Our target is a CENP-V/GFA domain-containing protein from Hyphomicrobiales.

Here is its sequence, which may be one domain of the protein: MLRGSCHCGAVKFEFRENPEWLTECNCSACRRYGTIWAHGSPRNVTIEKAPDATFTYVWGDKMIAFHTCKTCGNTTHWSDLDEDYDRMAVNTRLVPFEDVKDIPIRHLDGADTGQFLD

And here is our starting minibinder, 80 residues long: GVEERERALLALSAKERRRALVKFAADIKARYKGLMSEADWREYRDLESSFKKLARHHFSENISRSMLRSLSGVVERALQ

In silico complex, binder last:
């Protein structure tokens, strides 16, 4: 289980899965946010925030929304815009380093092939 | 063949392409898992995982083509 928070504390998450690896995607949005994702089912993730604590960013093929804290600017998670799709991700940059340091990071080529580079 | 399948896939919207590829991957698993070598099974799992991990805002035609070709290759090898 991984617990994280944006810097100001307005957005907190509890990720109740045990990821075998974390994912760094090189697509233009993820690269600029600098995020390292843990992907999981929304049923296993709790996002604790006020309803208006984040703003969203949707671009490209408009399949997901990135959430960013309005107060401190940290990108916290993404949600799928298709309610039937059982995936989301939390930004593990917001998890204490001690809790993620031993989880391997794989590099996803989201910019070109959609496949892992390693 | 694969070329005709690619043309049909690329005619779909990004959301429809994702749905079609997810279904194709699931069908491959159901029908061919027992025929895959360990190496092919590992490749299949990576492909399935990458569908779920792609920032879905960027499900381009190139990514769609790449995924279809890789999944088709797994099937071809399983049938040999």
């Amino acid at each position: 289980m991984l617990r994280g928070s944006c810097h100001c504390g307005a957005v907190k998450f509890e990720f109740r899965e045990n990821p075998e690896w974390l994912t760094e995607c090189n697509c233009s949005a993820c690269r600029r946010y600098g995020t390292i994702w843990a992907h999981g089912s929304p049923r296993n993730v709790t996002i604790e925030k006020a309803p208006d604590a984040t703003f969203t960013y949707v671009w490209g093929d408009k399949m997901i929304a990135f959430h960013t804290c309005k107060t401190c600017g940290n990108t916290t998670h993404w949600s799928d815009l298709d309610e039937d799709y059982d995936r989301m991700a939390v930004n593990t940059r917001l998890v204490p380093f001690e809790d993620v340091k031993d989880i391997p990071i794989r590099h996803l080529d989201g910019a070109d092939t959609g496949q892992f580079l390693d | 063949g694969v070329e005709e399948r690619e043309r049909a896939l690329l005619a779909l919207s990004a959301k429809e392409r994702r749905r079609a590829l997810v279904k194709f991957a699931a069908d491959i698993k159901a029908r061919y898992k027992g025929l895959m070598s360990e190496a092919d099974w590992r490749e299949y799992r990576d492909l399935e995982s990458s569908f779920k991990k792609l920032a879905r805002h960027h499900f381009s035609e190139n990514i769609s083509r790449s995924m279809l070709r890789s999944l088709s290759g797994v099937v071809e090898r399983a049938l040999q």

The site on the target includes strand residues such as H39, F66 and L108, a loop from W59 to M63, a patch containing D80, D82, Y85 and R87, and a loop from G110 to F116. Every structure and outcome you will meet is computed from modelled complexes, with nothing measured. Each design mutates the best binder so far, which I call the incumbent.

## Design 1: R19N

We begin in the binder's second helix, where R19 forms a salt bridge with target D82. Engineered into the incumbent, R19N is predicted to loosen binding greatly. The binder no longer settles into a reliable position, perhaps because a short, neutral side chain suits this acidic neighbourhood poorly. We keep the starting sequence.

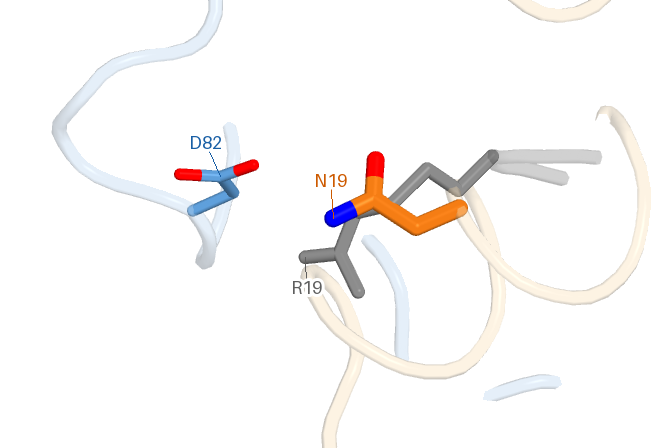
R19N is shown with the old side chain in gray, the new one in orange and target D82 in blue. Dashes in these pictures mark polar contacts in a single prediction; a bond that most other predictions lack is treated as absent in the text.

## Design 2: R18F

Next door, R18 rests against target M63 and Y85 and forms salt bridges with D80 and D82. When R18F is applied, modelled binding strengthens greatly. Phenylalanine gives up both bridges but stays against target Y85, while binder I63 gains a backbone hydrogen bond with target D112. An aromatic ring may simply be a better partner for that tyrosine. R18F joins the incumbent.

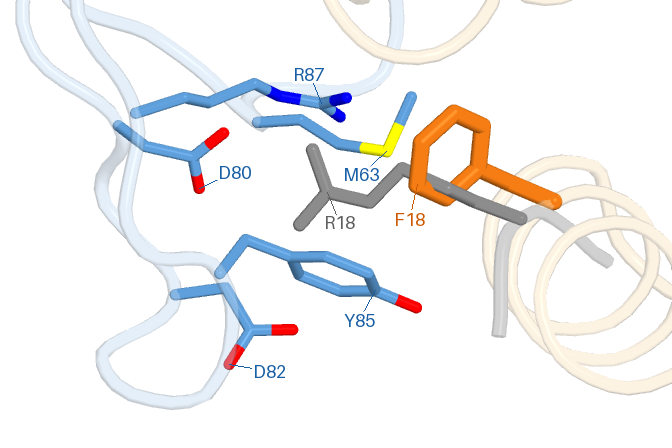
R18F appears with target M63, D80, D82, Y85 and R87.

## Design 3: R19K+L54I

R19 pairs with target D82, while L54, in the binder's loop, lies against target L108 and G114. The predicted change in binding for R19K+L54I is essentially none. Lysine only grazes target Y85; isoleucine keeps target G114 and makes a backbone hydrogen bond to R87. In this pairing, the salt bridge seems dispensable. Neither mutation is kept.

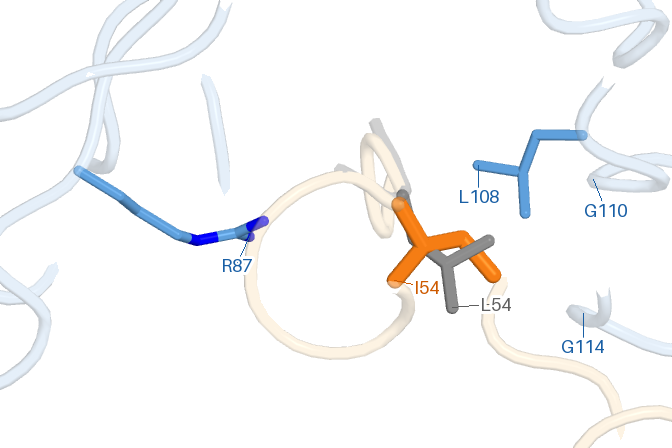
Here is L54I with target R87, L108, G110 and G114.

## Design 4: A55S

One step along the loop, A55 brushes target I64 and F66. The A55S variant's predicted affinity seems about the same as the incumbent's. Serine settles against target F66 and W78, but binder R56 loses its salt bridge to target D80, so gains and losses may cancel. Alanine stays.

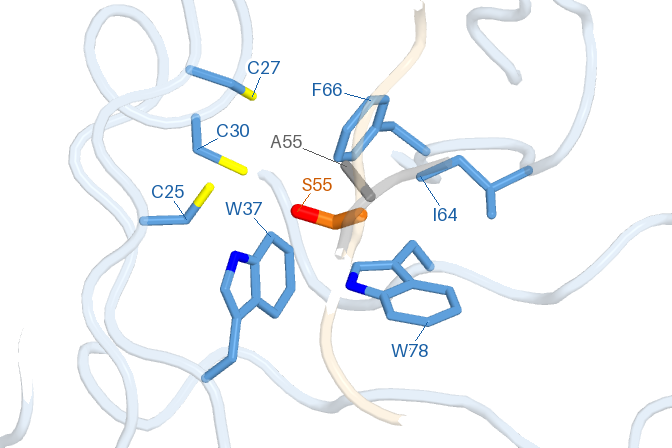
A55S is shown among target residues including I64, F66 and W78.

## Design 5: R45L+S66R

R45, in the third helix, has no consistent target contact. S66, in the fourth, hydrogen-bonds to target Q115 and the backbone of T113. Engineered into the incumbent, R45L+S66R is expected to loosen binding. Leucine still finds no steady partner, and arginine touches target T113 without serine's hydrogen bonds. I suspect those lost bonds, though this pair cannot separate the two effects. We drop both.

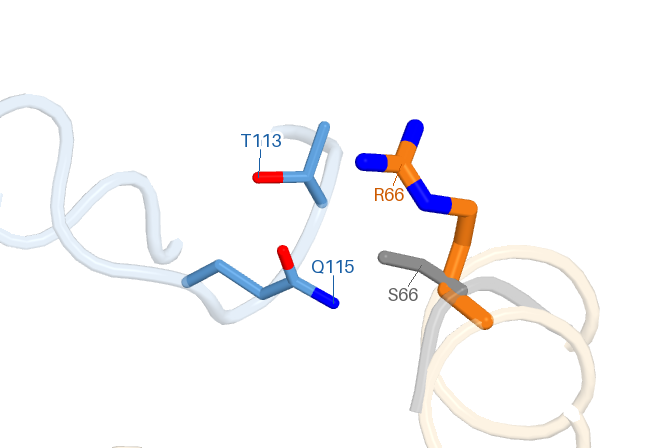
S66R appears beside target T113 and Q115.

## Design 6: S50Y

S50, in the third helix, hydrogen-bonds to the backbone of target G114. When S50Y is applied, predicted binding weakens sharply. No dependable arrangement of the complex emerges, so we have no new contacts to inspect. A serine this close to the target's backbone probably leaves too little room for tyrosine. The incumbent stands.

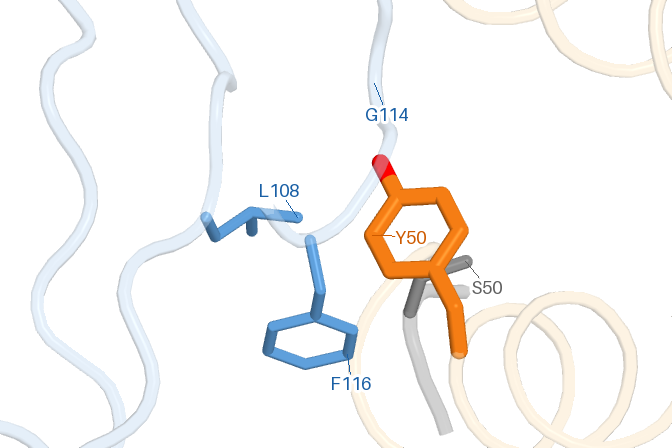
Here is S50Y with target L108, G114 and F116.

## Design 7: K52M

Further along that helix, K52 makes only glancing contact with target H39, W78 and R87. For K52M, the computed change in binding is negligible. The new residue leans on target R87 and bonds to it through the backbone, while binder R56 loses its contacts with target D80 and Y85. It looks like an even trade, and we leave it aside.

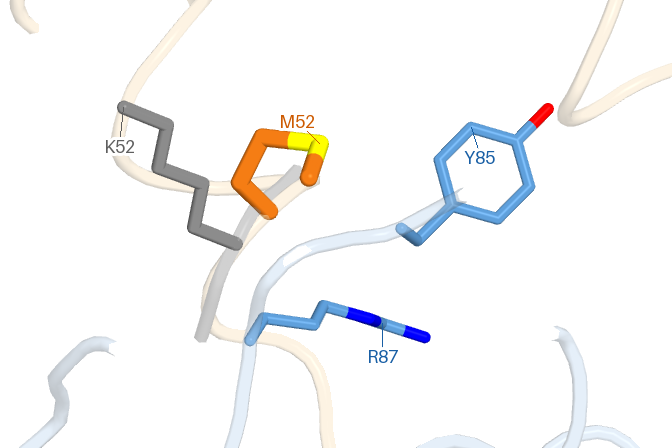
K52M is shown with target Y85 and R87.

## Design 8: S66Y

We return to S66 and its hydrogen bonds to target T113 and Q115. The S66Y variant's modelled affinity is lower than the incumbent's. Tyrosine touches both residues and keeps one bond to Q115, but the bond to T113 goes, as does the backbone link from binder I63 to target D112. A small hydroxyl side chain probably fits this target loop more closely. Serine stays.

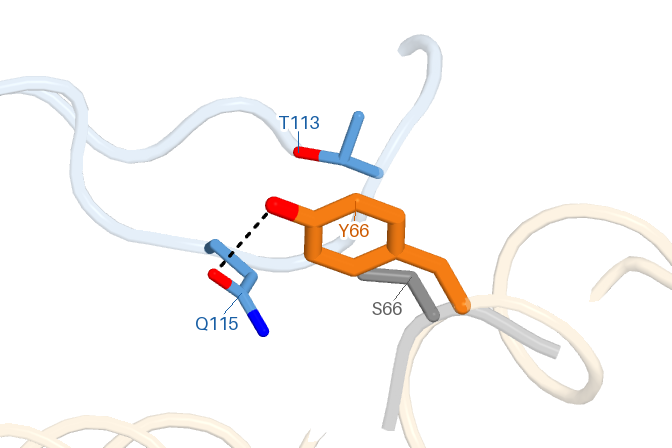
S66Y appears with target T113 and Q115.

## Design 9: F59P

In the binder's loop, F59 uses its backbone to hydrogen-bond to target D61. Engineered into the incumbent, F59P loosens predicted binding severely. Proline only skims D61, and binder R56 loses hold of target M63 and D80. Proline has no backbone amide hydrogen to donate and restricts the chain's shape, and either property could explain the result. We keep phenylalanine.

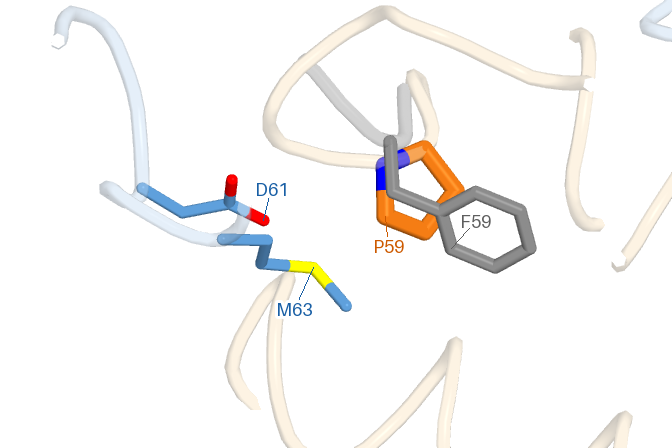
Here is F59P beside target D61 and M63.

## Design 10: K53A

At the end of the third helix, K53 contacts target W21 and H39, with a backbone hydrogen bond to the latter. When K53A is applied, binding is expected to strengthen. Alanine remains against target H39, and binder A55 now nestles against target F66 and W78. Removing a long, charged side chain may let the neighbouring loop sit more snugly. The incumbent becomes R18F+K53A.

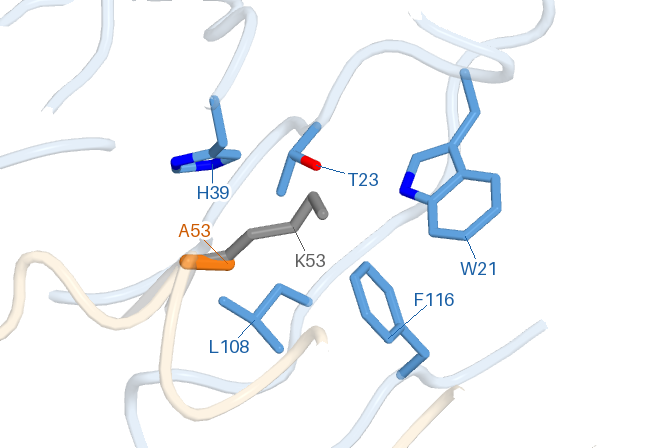
K53A is shown with target W21, T23, H39, L108 and F116.

## Design 11: I63V

I63, in the fourth helix, sits against target T113 and G114. The predicted change in binding for I63V is a decrease. Yet valine keeps both partners and adds packing and a backbone hydrogen bond with target D112, so the contacts do not explain the loss. Isoleucine stays.

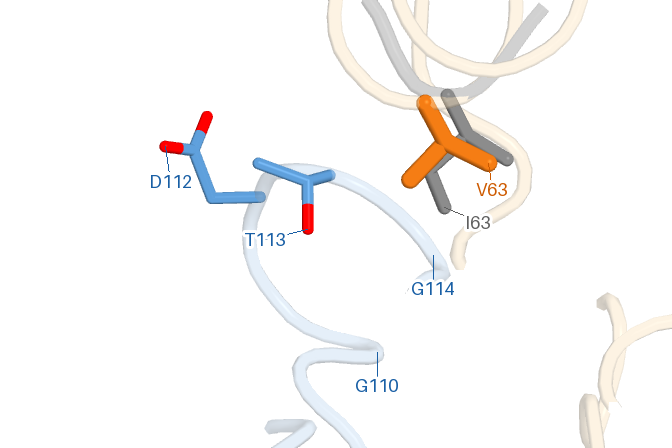
I63V appears with target G110, D112, T113 and G114.

## Design 12: S49D

Back in the third helix, S49 just reaches target W21 and F116. The S49D variant's computed affinity appears level with the incumbent's. Aspartate makes fuller contact with target W21, and binder H58 meets target W59. The new charge finds no salt bridge, which may be why it adds so little. The incumbent is unchanged.

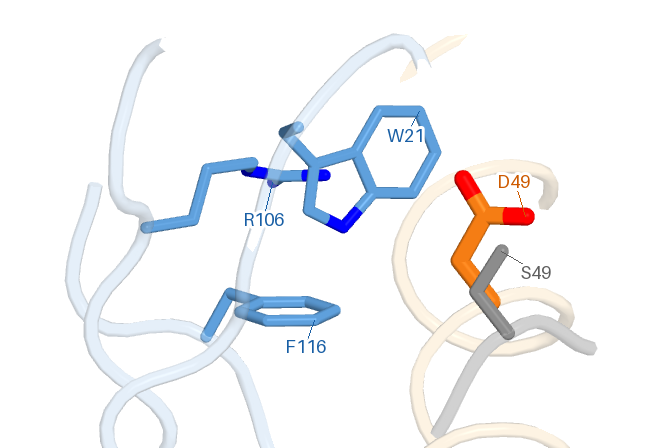
Here is S49D with target W21, R106 and F116.

## Design 13: F51L+K52G

Now consider two neighbours in that helix. F51 makes a backbone hydrogen bond to target R87, and K52 lightly touches target H39, W78 and R87. Engineered into the incumbent, F51L+K52G is predicted to tighten binding greatly. Both new residues only brush the target, although binder M67 gains contact with target Q115. Those contacts hardly explain so large a gain. Less bulk or a freer backbone might help the binder settle, but we cannot credit either mutation alone. Both join the incumbent.

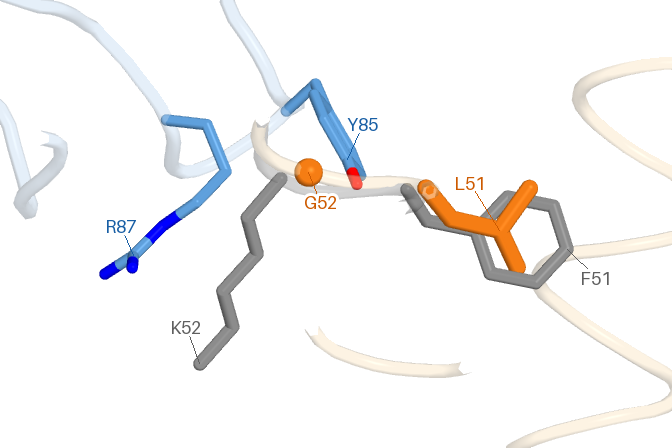
F51L+K52G is shown with target Y85 and R87.

## Design 14: K15H

In the second helix, K15 now lies against target M63. When K15H is applied, modelled binding persists essentially unchanged. Histidine keeps that contact and adds a hydrogen bond to the backbone of target D61. Such a bond may only repay the cost of displacing water. We stay with lysine.

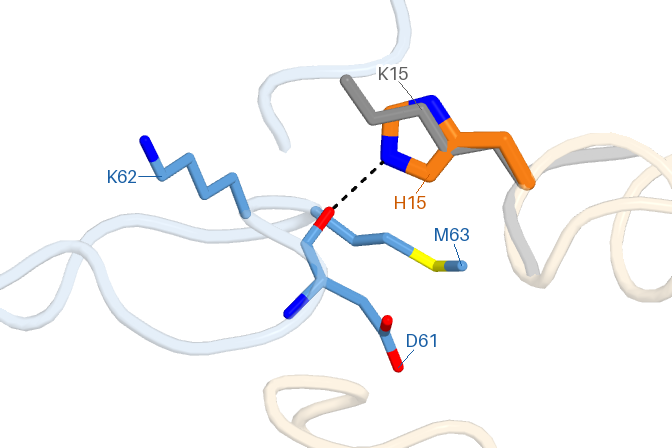
K15H appears beside target D61, K62 and M63.

## Design 15: S50I+H57Y

S50 bonds to target G114 and touches F116. H57, in the binder's loop, contacts target C27, A29 and W59 and shares a backbone hydrogen bond with D61. For S50I+H57Y, the computed change in binding is a large decrease. Tyrosine keeps histidine's partners and adds target S28. Isoleucine spreads over target L108 and G114 to F116 but loses the hydrogen bond, and binder L47, L54 and S66 each lose a contact with that stretch. Crowding at position 50 would fit with S50Y, though the pair leaves the cause uncertain. We keep neither.

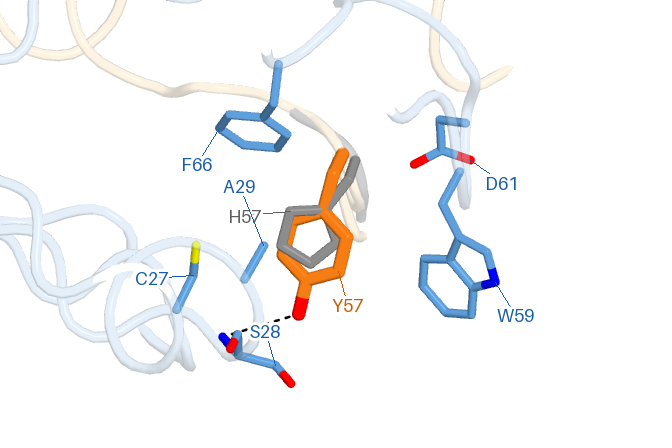
Here is H57Y with target C27, S28, A29, W59, D61 and F66.

## Design 16: H57N

This time H57 changes alone, starting from the same contacts with target C27, A29, W59 and D61. The H57N variant's predicted affinity seems to match the incumbent's. Asparagine retains target W59 and the backbone bond with D61, and adds hydrogen bonds to the backbone of K62, M63 and I64. These plausibly make up for the lost ring contacts. The incumbent keeps histidine.

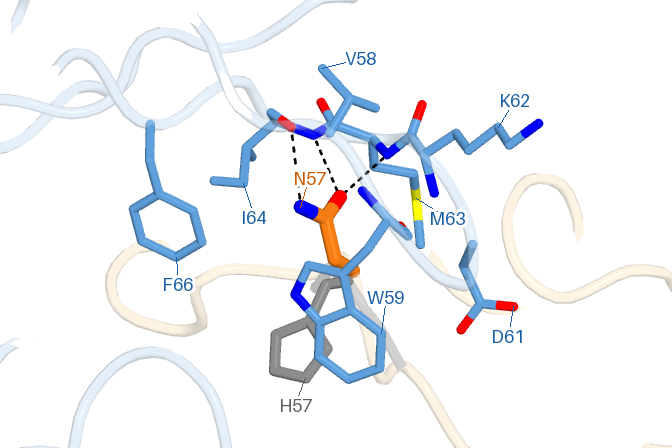
H57N is shown among target residues including W59, D61, K62, M63 and I64.

## Design 17: L54F

Recall that L54, in the binder's loop, rests on target L108 and G114. Engineered into the incumbent, L54F is expected to loosen binding drastically. Phenylalanine still reaches target L108 but exchanges G114 for G110. Isoleucine, tolerated alongside R19K, kept G114, so this spot may need an aliphatic shape that fits against the glycine. Leucine stays.

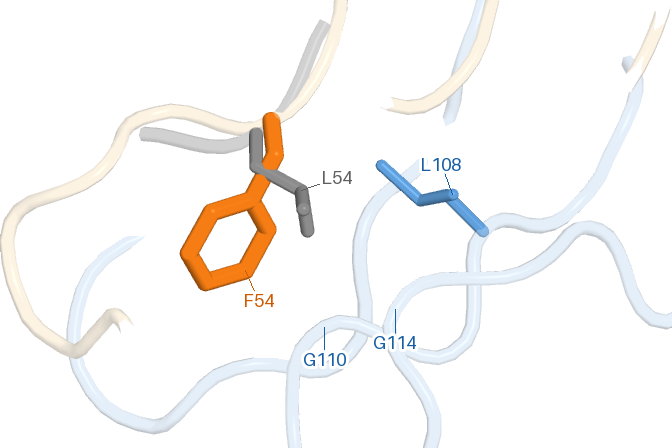
L54F appears with target L108, G110 and G114.

## Design 18: R56M

In the same loop, R56 lies along target M63 and Y85 and forms a salt bridge with D80. When R56M is applied, predicted binding weakens. Methionine leaves all three partners and touches target C27 instead. Earlier designs lost the bridge at little apparent cost, so arginine's value may lie in charge and packing together. We keep arginine.

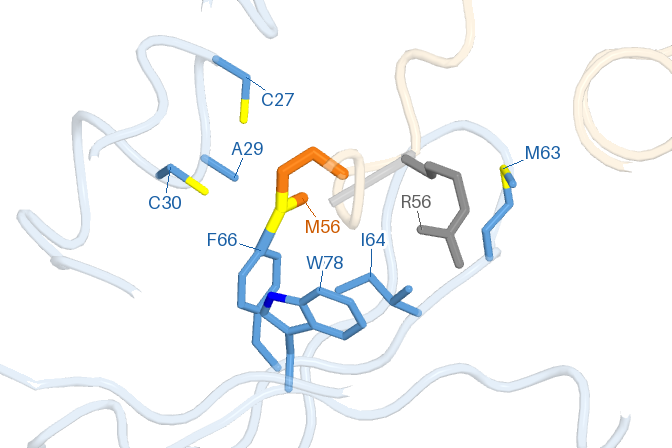
Here is R56M among target residues including C27, M63, I64 and F66.

## What this target wants

The best-ranked design in the series carries R18F+F51L+K52G+K53A. It is predicted to bind far better than the start, with a confidently modelled interface.

Here is its sequence: GVEERERALLALSAKERFRALVKFAADIKARYKGLMSEADWREYRDLESSLGALARHHFSENISRSMLRSLSGVVERALQ

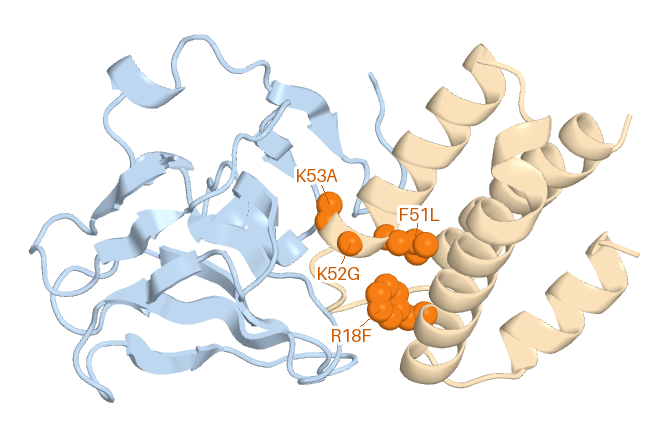
The whole final complex shows the target in pale blue, the binder in pale orange and the side chains that differ from the start as orange spheres.

First, the predictions favor a close fit along the target's D112 to F116 stretch. On the binder, that means small, hydrogen-bonding serines at 50 and 66, an aliphatic residue at 54, and isoleucine over valine at 63. Binder N62 and S70 add hydrogen bonds here, and D46 pairs with target R106, though these three go untested.

Second, around target M63, D80, D82 and Y85, they favor a binder with an aromatic ring at 18, arginine at 56 and probably a long, positive side chain at 19. Binder position 59 should keep its backbone bond to target D61.

Third, they favor less bulk at the end of the binder's third helix: alanine at 53, with leucine and glycine together at 51 and 52. Binder positions 15, 49, 55 and 57 each tolerate an alternative with no clear predicted gain.

Finally, the predictions argue against larger side chains at binder positions 50 and 66, phenylalanine at 54, methionine at 56, proline at 59 and asparagine at 19. At this site, preserving a close fit and its hydrogen bonds appears to matter more than touching additional target residues.